The target is a 4'-phosphopantetheinyl transferase domain-containing protein.

Target sequence: MYWADKSAADHYQEKDLSAEDARRVPGPGSRQARKDDWQVSRALLHHVRQSPGAEGVTSLSHSGGHAICARAPAGWAVGADLERMRARDEARLAEWICSQAEQEALLALEDTARRQHFYLLWTLKEAFIKAAGLAFPADMASVGLMPDACGGWRLRAPPGKWHARSWRLGKEWMASVVWSAPDAEVEGPPVGEPQWRAAADCALPRLAVAGDWPHSAS

Starting minibinder sequence: GDEEPVAFLKKFLEEDDDGAFIFQIFHNLMKGASKEMQQVYINLLKEHFAQFDDEEEDEMLQAIVDYFSQ

The predicted pose of the binder on its target:
């Protein structure tokens, strides 16, 4: 897991873009938030591609002039999502993107806890869509969390062995990562914990685990 | 009613300066809408994004339009 703040844009160069991304550069008329996020996220992606490691898969996400990138070994599925938490009509949004059980859990919370849990669900669902390769647009209620038999929560996921973790990053961001190793013979493969690193000249924010799900029901 | 989702979408478009949720909200509104209301939502989003020159946003919008045109 890699993190970049707004300062990562100082390393942005169009010549470093892939051929595909060079075609996608936001035009002069694009929203400023899109331009800012583009520069930060693509500077981060270039940094990740220059870092030591095996050829692998990546998942890039950006919000509020900040970005994250997940990297996993080749053959893995991985998805990551970053969102700047803001006051929203969480109840209204949950009607459209959450299962009934998720809506009930969300509405039982107040103020800051409701907002944090909404963004946990949102980032988890977006990370699942990316990791599982679900077609856009996707049914967000079909992935996320579901009640378990013990009064807790487990992943609602497509078939397979899925892992997920969510963090609050500093005061303002929620991030989730979803992954699956290709070896389906071992439940919860013996891989290391997700490791956080900052991009060059960036500092890691304070990390607080907001959720951790070592396996999914299939 | 149908007027309440339109008012919500308009407010959401005004407040959502980075586009983080708009396409997921649009997709979910379209799923629950009549063909007439789908066209209302499409027109609102086209008008909103017409003020920007952003090919990626236009491509995302068109992908959802195409998905529901089948």

All structures and binding outcomes here were computed by a model, and none was measured.

## Design 1

The binder replacements were Asp54→Tyr/Tyr67→Phe. Asp54, in a loop, had hydrogen-bonded to target Ser30 and formed a salt bridge with target Arg34; Tyr67, in helix 4, had rested on target Pro137. Predicted affinity fell, and the starting design stayed the running best. The variant could not be placed reliably, though losing the acid beside Arg34 was a plausible cost.

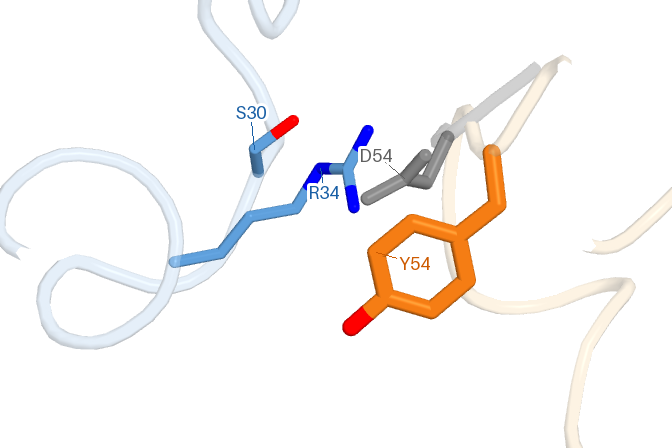
Asp54→Tyr is shown with the old side chain in gray, the new one in orange, and target Ser30 and Arg34 in blue. The close-ups each come from a single predicted structure, whose polar contacts are dashed; some don't hold up in repeat predictions, and the text doesn't count them.

## Design 2

Asp53→Phe/Glu56→Met changed a loop residue lying against target Gly29 and a helix 4 residue salt-bridged to target Arg24 and Arg34. This design came out behind the running best in the prediction. No dependable binding geometry emerged. Two hydrophobic side chains may have suited this arginine-rich patch less well than two acids.

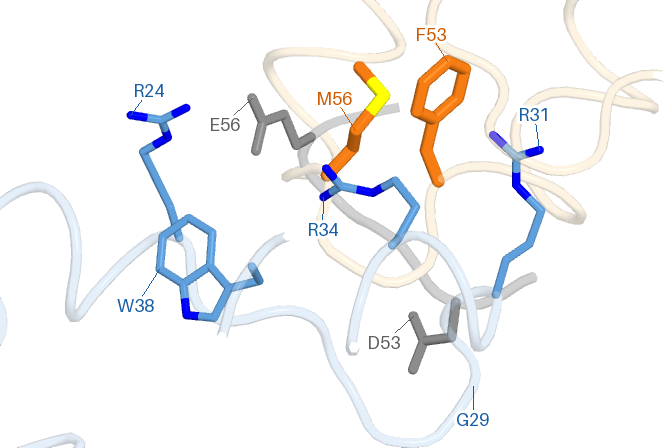
Asp53→Phe/Glu56→Met is overlaid on the earlier pose, near target Arg24, Gly29 and Arg34.

## Design 3

In Glu15→Asp/Phe23→Tyr, the helix 1 glutamate had only grazed target Arg86, while the helix 2 phenylalanine had leaned on target Phe136. The variant was predicted to bind more weakly. Its position on the target was uncertain, so contacts could not explain the cost of these conservative replacements.

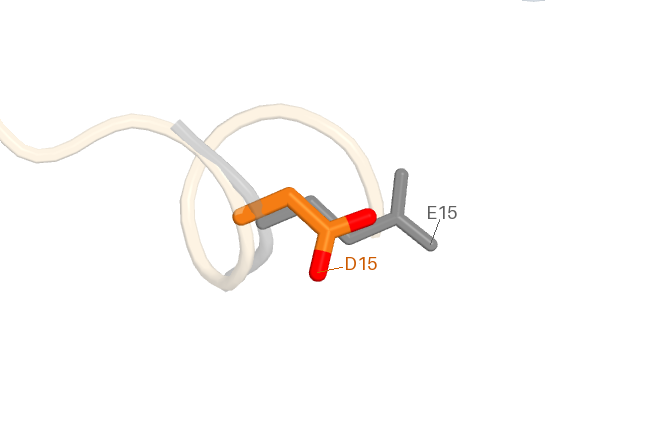
Glu15→Asp is overlaid on the earlier pose, with no target residue near enough to draw.

## Design 4

Phe21→Met/Asn28→Leu altered helix 2, where Phe21 had nestled among target Arg88, Phe118, Tyr119 and Trp122, and Asn28 had touched target Trp96. Predicted affinity was about unchanged, and neither replacement was kept. Met21 retained only Tyr119 and Trp122, Leu28 stayed on Trp96, and binder Asp16 lost its backbone hydrogen bond to target Arg31. The more hydrophobic leucine may have offset those losses.

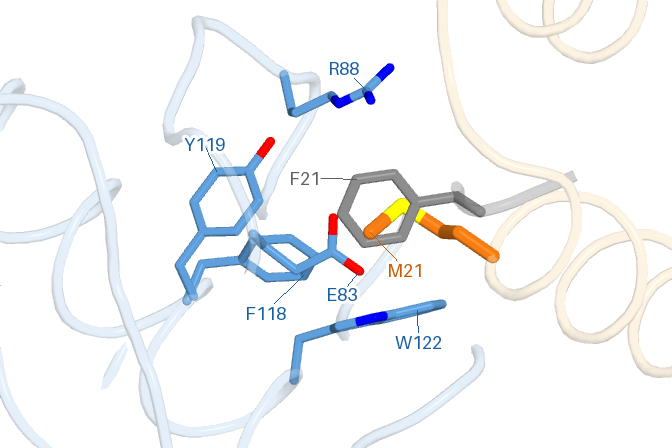
Phe21→Met appears among target Arg88, Phe118, Tyr119 and Trp122.

## Design 5

Next came Ala20→Lys/Glu57→Gln. Ala20, in helix 2, had brushed target Glu83 and Trp122; Glu57, in helix 4, had paired with target Arg31 and touched Arg34. The combination was expected to reduce affinity. With no reliable model of the complex, crowding by the longer lysine and loss of the Arg31 salt bridge were only possible explanations.

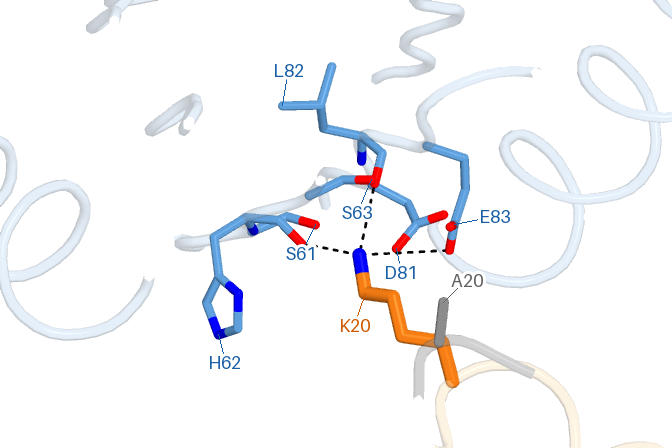
Ala20→Lys is drawn with target Ser61, His62, Ser63, Asp81 and Glu83.

## Design 6

Asp16→Asn/Glu56→Ile involved two binder acids. The loop residue Asp16 had made salt bridges to target Arg86 and Arg88 and a backbone hydrogen bond to Arg31, while Glu56 had bridged target Arg24 and Arg34. Predicted affinity fell below that of the running best. The binding mode was unresolved, but neither new side chain could form a salt bridge, which probably mattered.

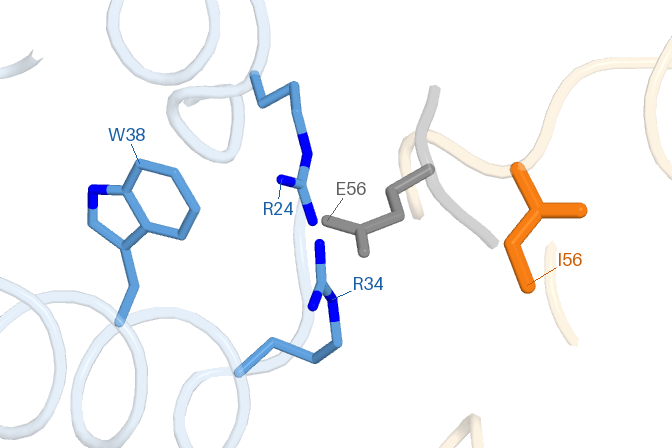
Glu56→Ile is superimposed on the earlier pose, beside target Arg24, Arg34 and Trp38.

## Design 7

The replacements were Gln24→Lys/Glu55→Pro. Binder Gln24, in helix 2, had lain against target Trp122 and Met140, and Glu55, at the start of helix 4, had scarcely reached target Arg23. Predicted affinity rose, and this design became the running best.

Lys24 kept the Trp122 contact and added a salt bridge to target Glu126, a natural fit for a hydrocarbon stem with a charged tip. Pro55 settled against target Arg24 and Val25 and may have stiffened the first helical turn, where proline is well tolerated. Either replacement could have supplied the gain.

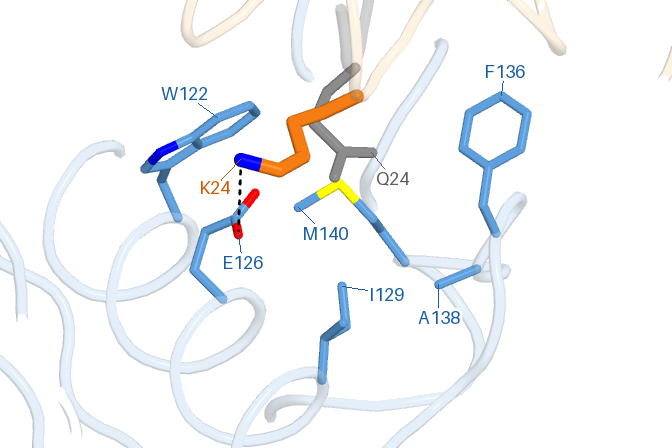
Gln24→Lys is shown among target Trp122, Glu126, Phe136 and Met140.

## Design 8

Pro5→Thr/Asp53→Gln followed. Pro5, in helix 1, had lacked a consistent target partner, whereas Asp53 had touched target Gly27 and Gly29 and shared a backbone hydrogen bond with Gly27. The design was predicted to bind far more tightly, and both replacements joined the running best.

Thr5 hydrogen-bonded to target Arg92 and met target Trp96, as did binder Leu9. Binder Asn28 shifted from Trp96 to target Ile97, and Gln53 made no lasting contact. Removing proline may have seated helix 1 better, although neither replacement was tested alone.

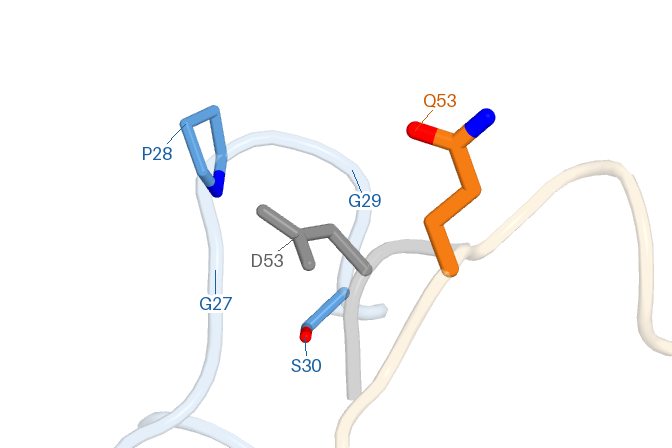
Asp53→Gln appears beside target Gly27, Pro28, Gly29 and Ser30.

## Design 9

Thr5→Ala/Ala63→Tyr changed the threonine that had engaged target Arg92 and Trp96, and a helix 4 alanine resting on target Phe136. Predicted affinity fell sharply. Ala5 only skimmed Arg92, while Tyr63 contacted target Phe136 and Pro137 and hydrogen-bonded to the Phe136 backbone. Binder His27 and Tyr67 both lost Phe136. A looser helix 1, or the bulky tyrosine displacing its neighbours, could have been responsible.

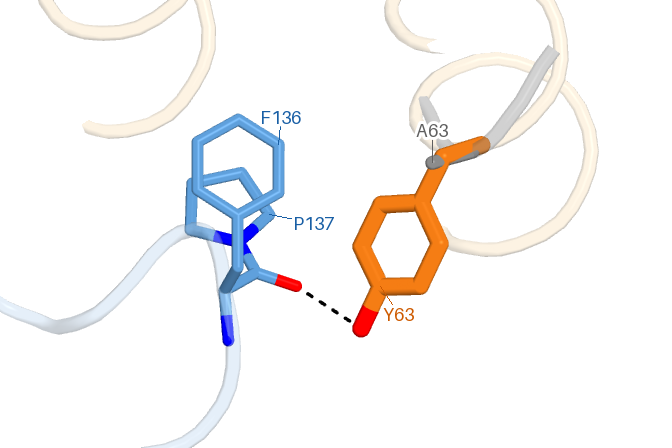
Ala63→Tyr is drawn with target Phe136 and Pro137.

## Design 10

Asp16→Ala/Glu56→Gln returned to the acids paired with target Arg86 and Arg88, and with target Arg24 and Arg34, respectively. In the prediction, it came out behind the running best. Ala16 kept only a glancing contact with target Arg31, and Gln56 hydrogen-bonded to Arg34. That neutral bond, even with new ones elsewhere, apparently could not make up for the salt bridges.

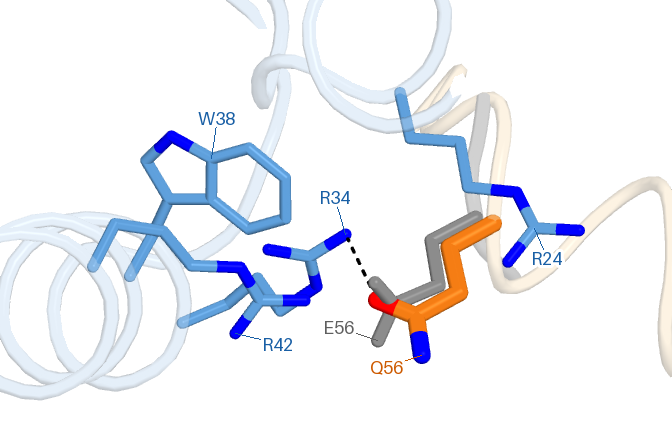
Glu56→Gln is shown near target Arg24, Arg34, Trp38 and Arg42.

## Design 11

Phe23→Leu/His27→Phe lay in helix 2. In the running best, Phe23 had no persistent target contact, and His27 sat against target Phe136 and Pro137. The pair was expected to enhance affinity and was carried forward.

Phe27 covered target Pro137 and Ala138, and Leu23 lightly touched Phe136. Binder Asn28 gained a hydrogen bond to the Ala138 backbone and His48 one to target Arg31, while Thr5 and Asp16 each lost one. A nonpolar ring plausibly suited this hydrophobic loop better than histidine, though Leu23 may have contributed.

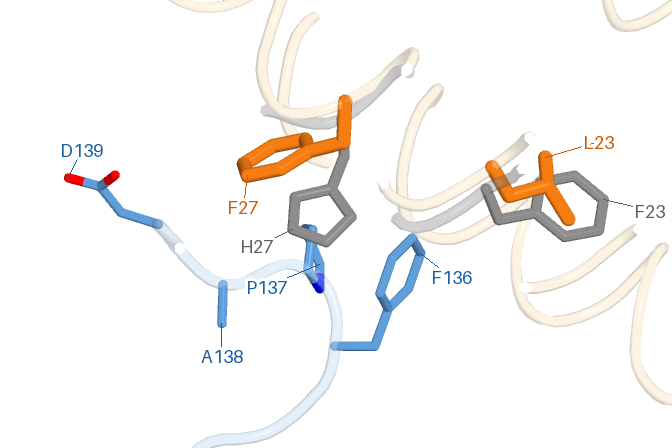
Phe23→Leu/His27→Phe appears with target Phe136, Pro137, Ala138 and Asp139.

## Design 12

Further along helix 2 came Leu29→Val/Lys31→Leu. Leu29 had touched target Trp96, and Lys31 had formed a salt bridge with target Asp139. Predicted affinity held roughly level, so the running best stood. Both new side chains kept those neighbours, though the salt bridge vanished. Binder Leu9 and Ile25 left Trp96, and Thr5 regained its hydrogen bond to target Arg92. Either these shifts balanced out or the lost contacts were worth little.

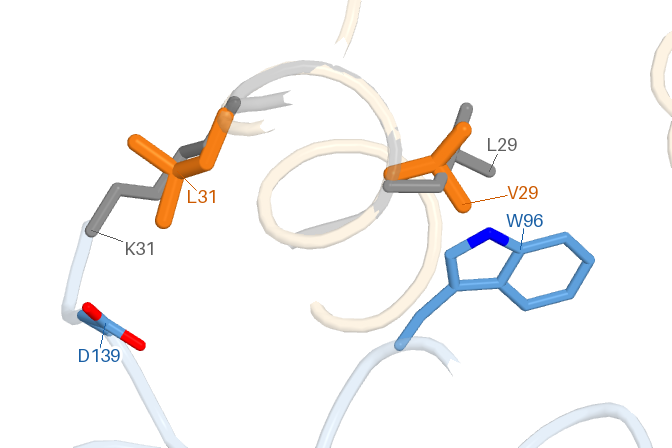
Leu29→Val/Lys31→Leu is drawn beside target Trp96 and Asp139.

## Design 13

In Asp18→Tyr/Phe27→Ala, the loop aspartate had sat near the similarly charged target Glu83, and Phe27 had covered target Pro137 and Ala138. The variant was predicted to bind more weakly. Tyr18 lay on target Arg86, Ala27 touched target Phe136 and Pro137, and binder Lys31 traded its salt bridge for hydrogen bonds to the target backbone. Losing the ring at position 27 may have outweighed any relief of charge repulsion.

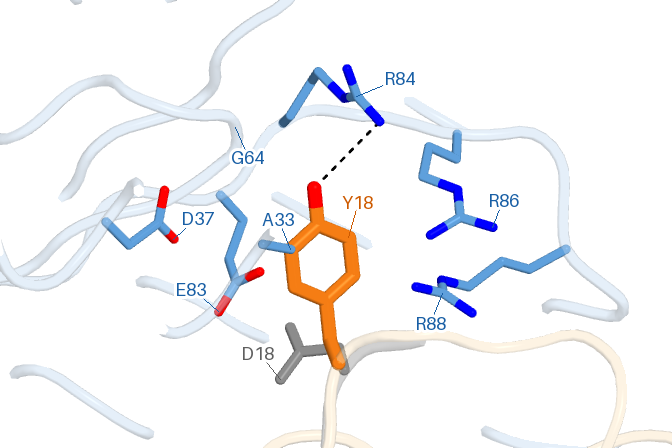
Asp18→Tyr is shown among target Glu83, Arg84, Arg86 and Arg88.

## Design 14

Phe8→Trp/Asn28→Trp enlarged two binder side chains. Phe8, in helix 1, had fitted against target Asp89, Arg92, Leu93 and Trp96. Asn28 had touched target Ile97 and Met140 and hydrogen-bonded to the backbone of Ala138 and Met140. Predicted affinity fell. Trp8 kept its neighbours and added a hydrogen bond to Asp89; Trp28 spread more widely but lost the bonds to the backbone. Those bonds may have been worth more than added bulk.

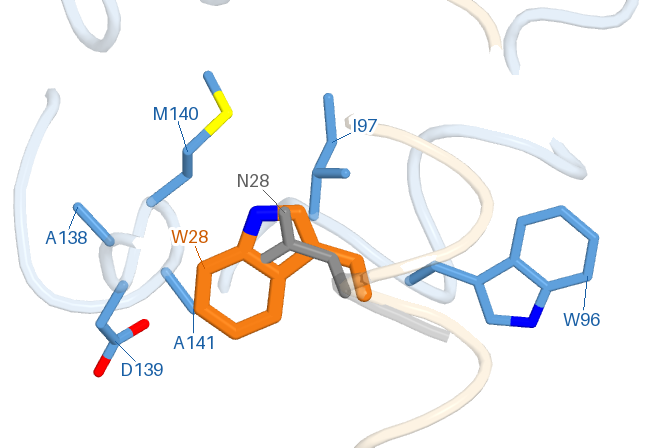
Asn28→Trp appears with target Trp96, Ile97, Ala138 and Met140.

## Design 15

Asp17→Glu/Phe49→Gln changed a loop acid paired with target Arg86 and a helix 3 residue just reaching target Arg31. The replacements were expected to reduce affinity. Glu17 made a backbone hydrogen bond to Arg31 but no salt bridge, and Gln49 had no stable partner. Binder His48 and Phe52 lost their hold on Arg31, suggesting that Phe49 might have helped position helix 3.

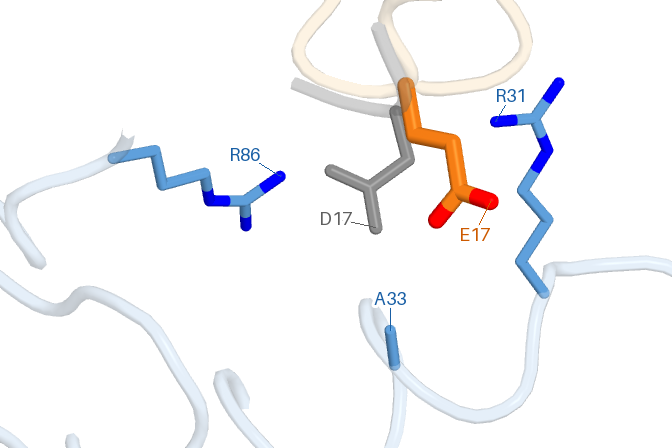
Asp17→Glu is drawn with target Arg31, Ala33 and Arg86.

## Design 16

The pair was Ile25→Gln/Phe49→Tyr. Ile25, in helix 2, had been tucked against target Leu93, Trp96 and Trp122, and Phe49 had grazed target Arg31. This design came out behind in the prediction. Gln25 lost Trp96, binder Asn28 lost its hydrogen bond to target Ala138, and Tyr49 remained peripheral. A polar amide in a hydrophobic patch seemed the likelier cause.

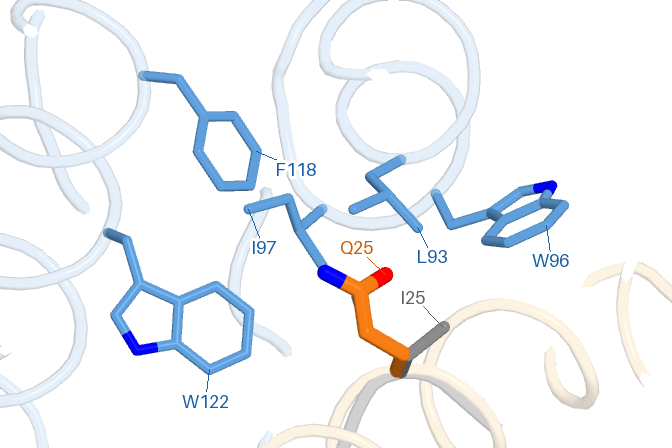
Ile25→Gln is shown among target Leu93, Trp96, Ile97, Phe118 and Trp122.

## Design 17

Asp17→Glu/Leu23→Met combined the acid paired with target Arg86 and the leucine at the edge of target Phe136. Predicted affinity stayed about the same, and the running best was retained. Glu17 this time kept the salt bridge alongside a backbone hydrogen bond to target Arg31, and Met23 remained marginal. That tolerance pointed toward Phe49→Gln as the cost in design 15.

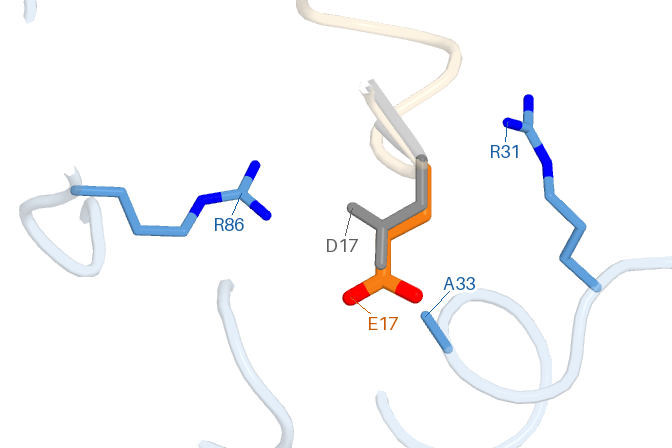
Asp17→Glu appears beside target Arg31, Ala33 and Arg86.

## Design 18

Ile25→Asp/Pro55→Ile replaced the isoleucine facing target Leu93, Trp96 and Trp122, and the proline resting on target Arg24. The design was predicted to bind far more weakly than the running best. No trustworthy placement was found. Burying a charge among hydrophobic residues was probably costly, and losing the proline may have added to it.

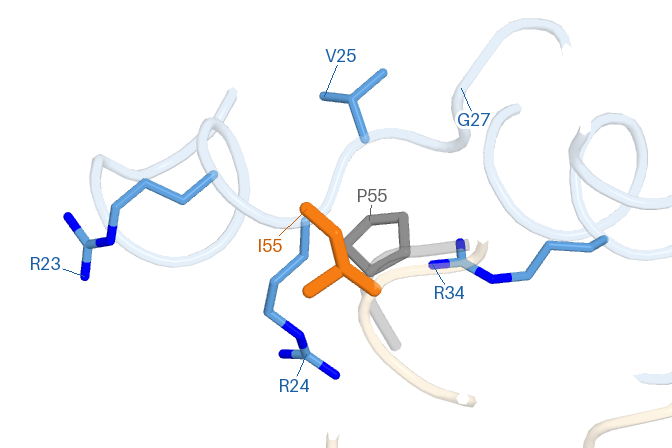
Pro55→Ile is overlaid on the earlier pose, near target Arg23, Arg24 and Val25.

## What the predictions favored

Design 11 was the best overall and was predicted to bind far more tightly than the start. It carried Pro5→Thr/Phe23→Leu/Gln24→Lys/His27→Phe/Asp53→Gln/Glu55→Pro.

Final sequence: GDEETVAFLKKFLEEDDDGAFILKIFFNLMKGASKEMQQVYINLLKEHFAQFQDPEEDEMLQAIVDYFSQ

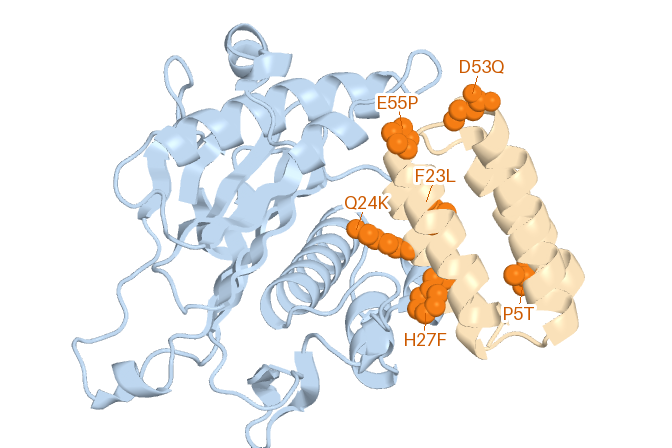
The final complex is shown with the target in pale blue, the binder in pale orange, and side chains that differ from the start as orange spheres.

Because replacements came in pairs, preferences at single positions remained inferences. The predictions favored a hydrophobic face on helices 1 and 2, with binder Phe8, Leu9, Phe21, Ile25 and Leu29 covering the target patch around Leu93, Trp96 and Trp122. Beside it, they favored lysine at position 24 to pair with target Glu126, a nonpolar ring at 27 over target Pro137, and a small amide at 28 to bond with the target backbone. Binder Met60, Ala63 and Ile64 supplied nonpolar contact with target Phe136.

The target's arginines called for acids: binder Asp16 and Asp17 near Arg86 and Arg88, and binder Asp54, Glu56 and Glu57 near Arg24, Arg31 and Arg34. Threonine at 5 with glutamine at 53 gave the largest predicted gain, and proline at 55 appeared to suit the start of helix 4. The predictions argued against neutralizing the acids at 16, 54, 56 and 57, putting a polar or charged side chain at 25, removing the rings at 27 and 49, and adding large aromatics at 28 and 63.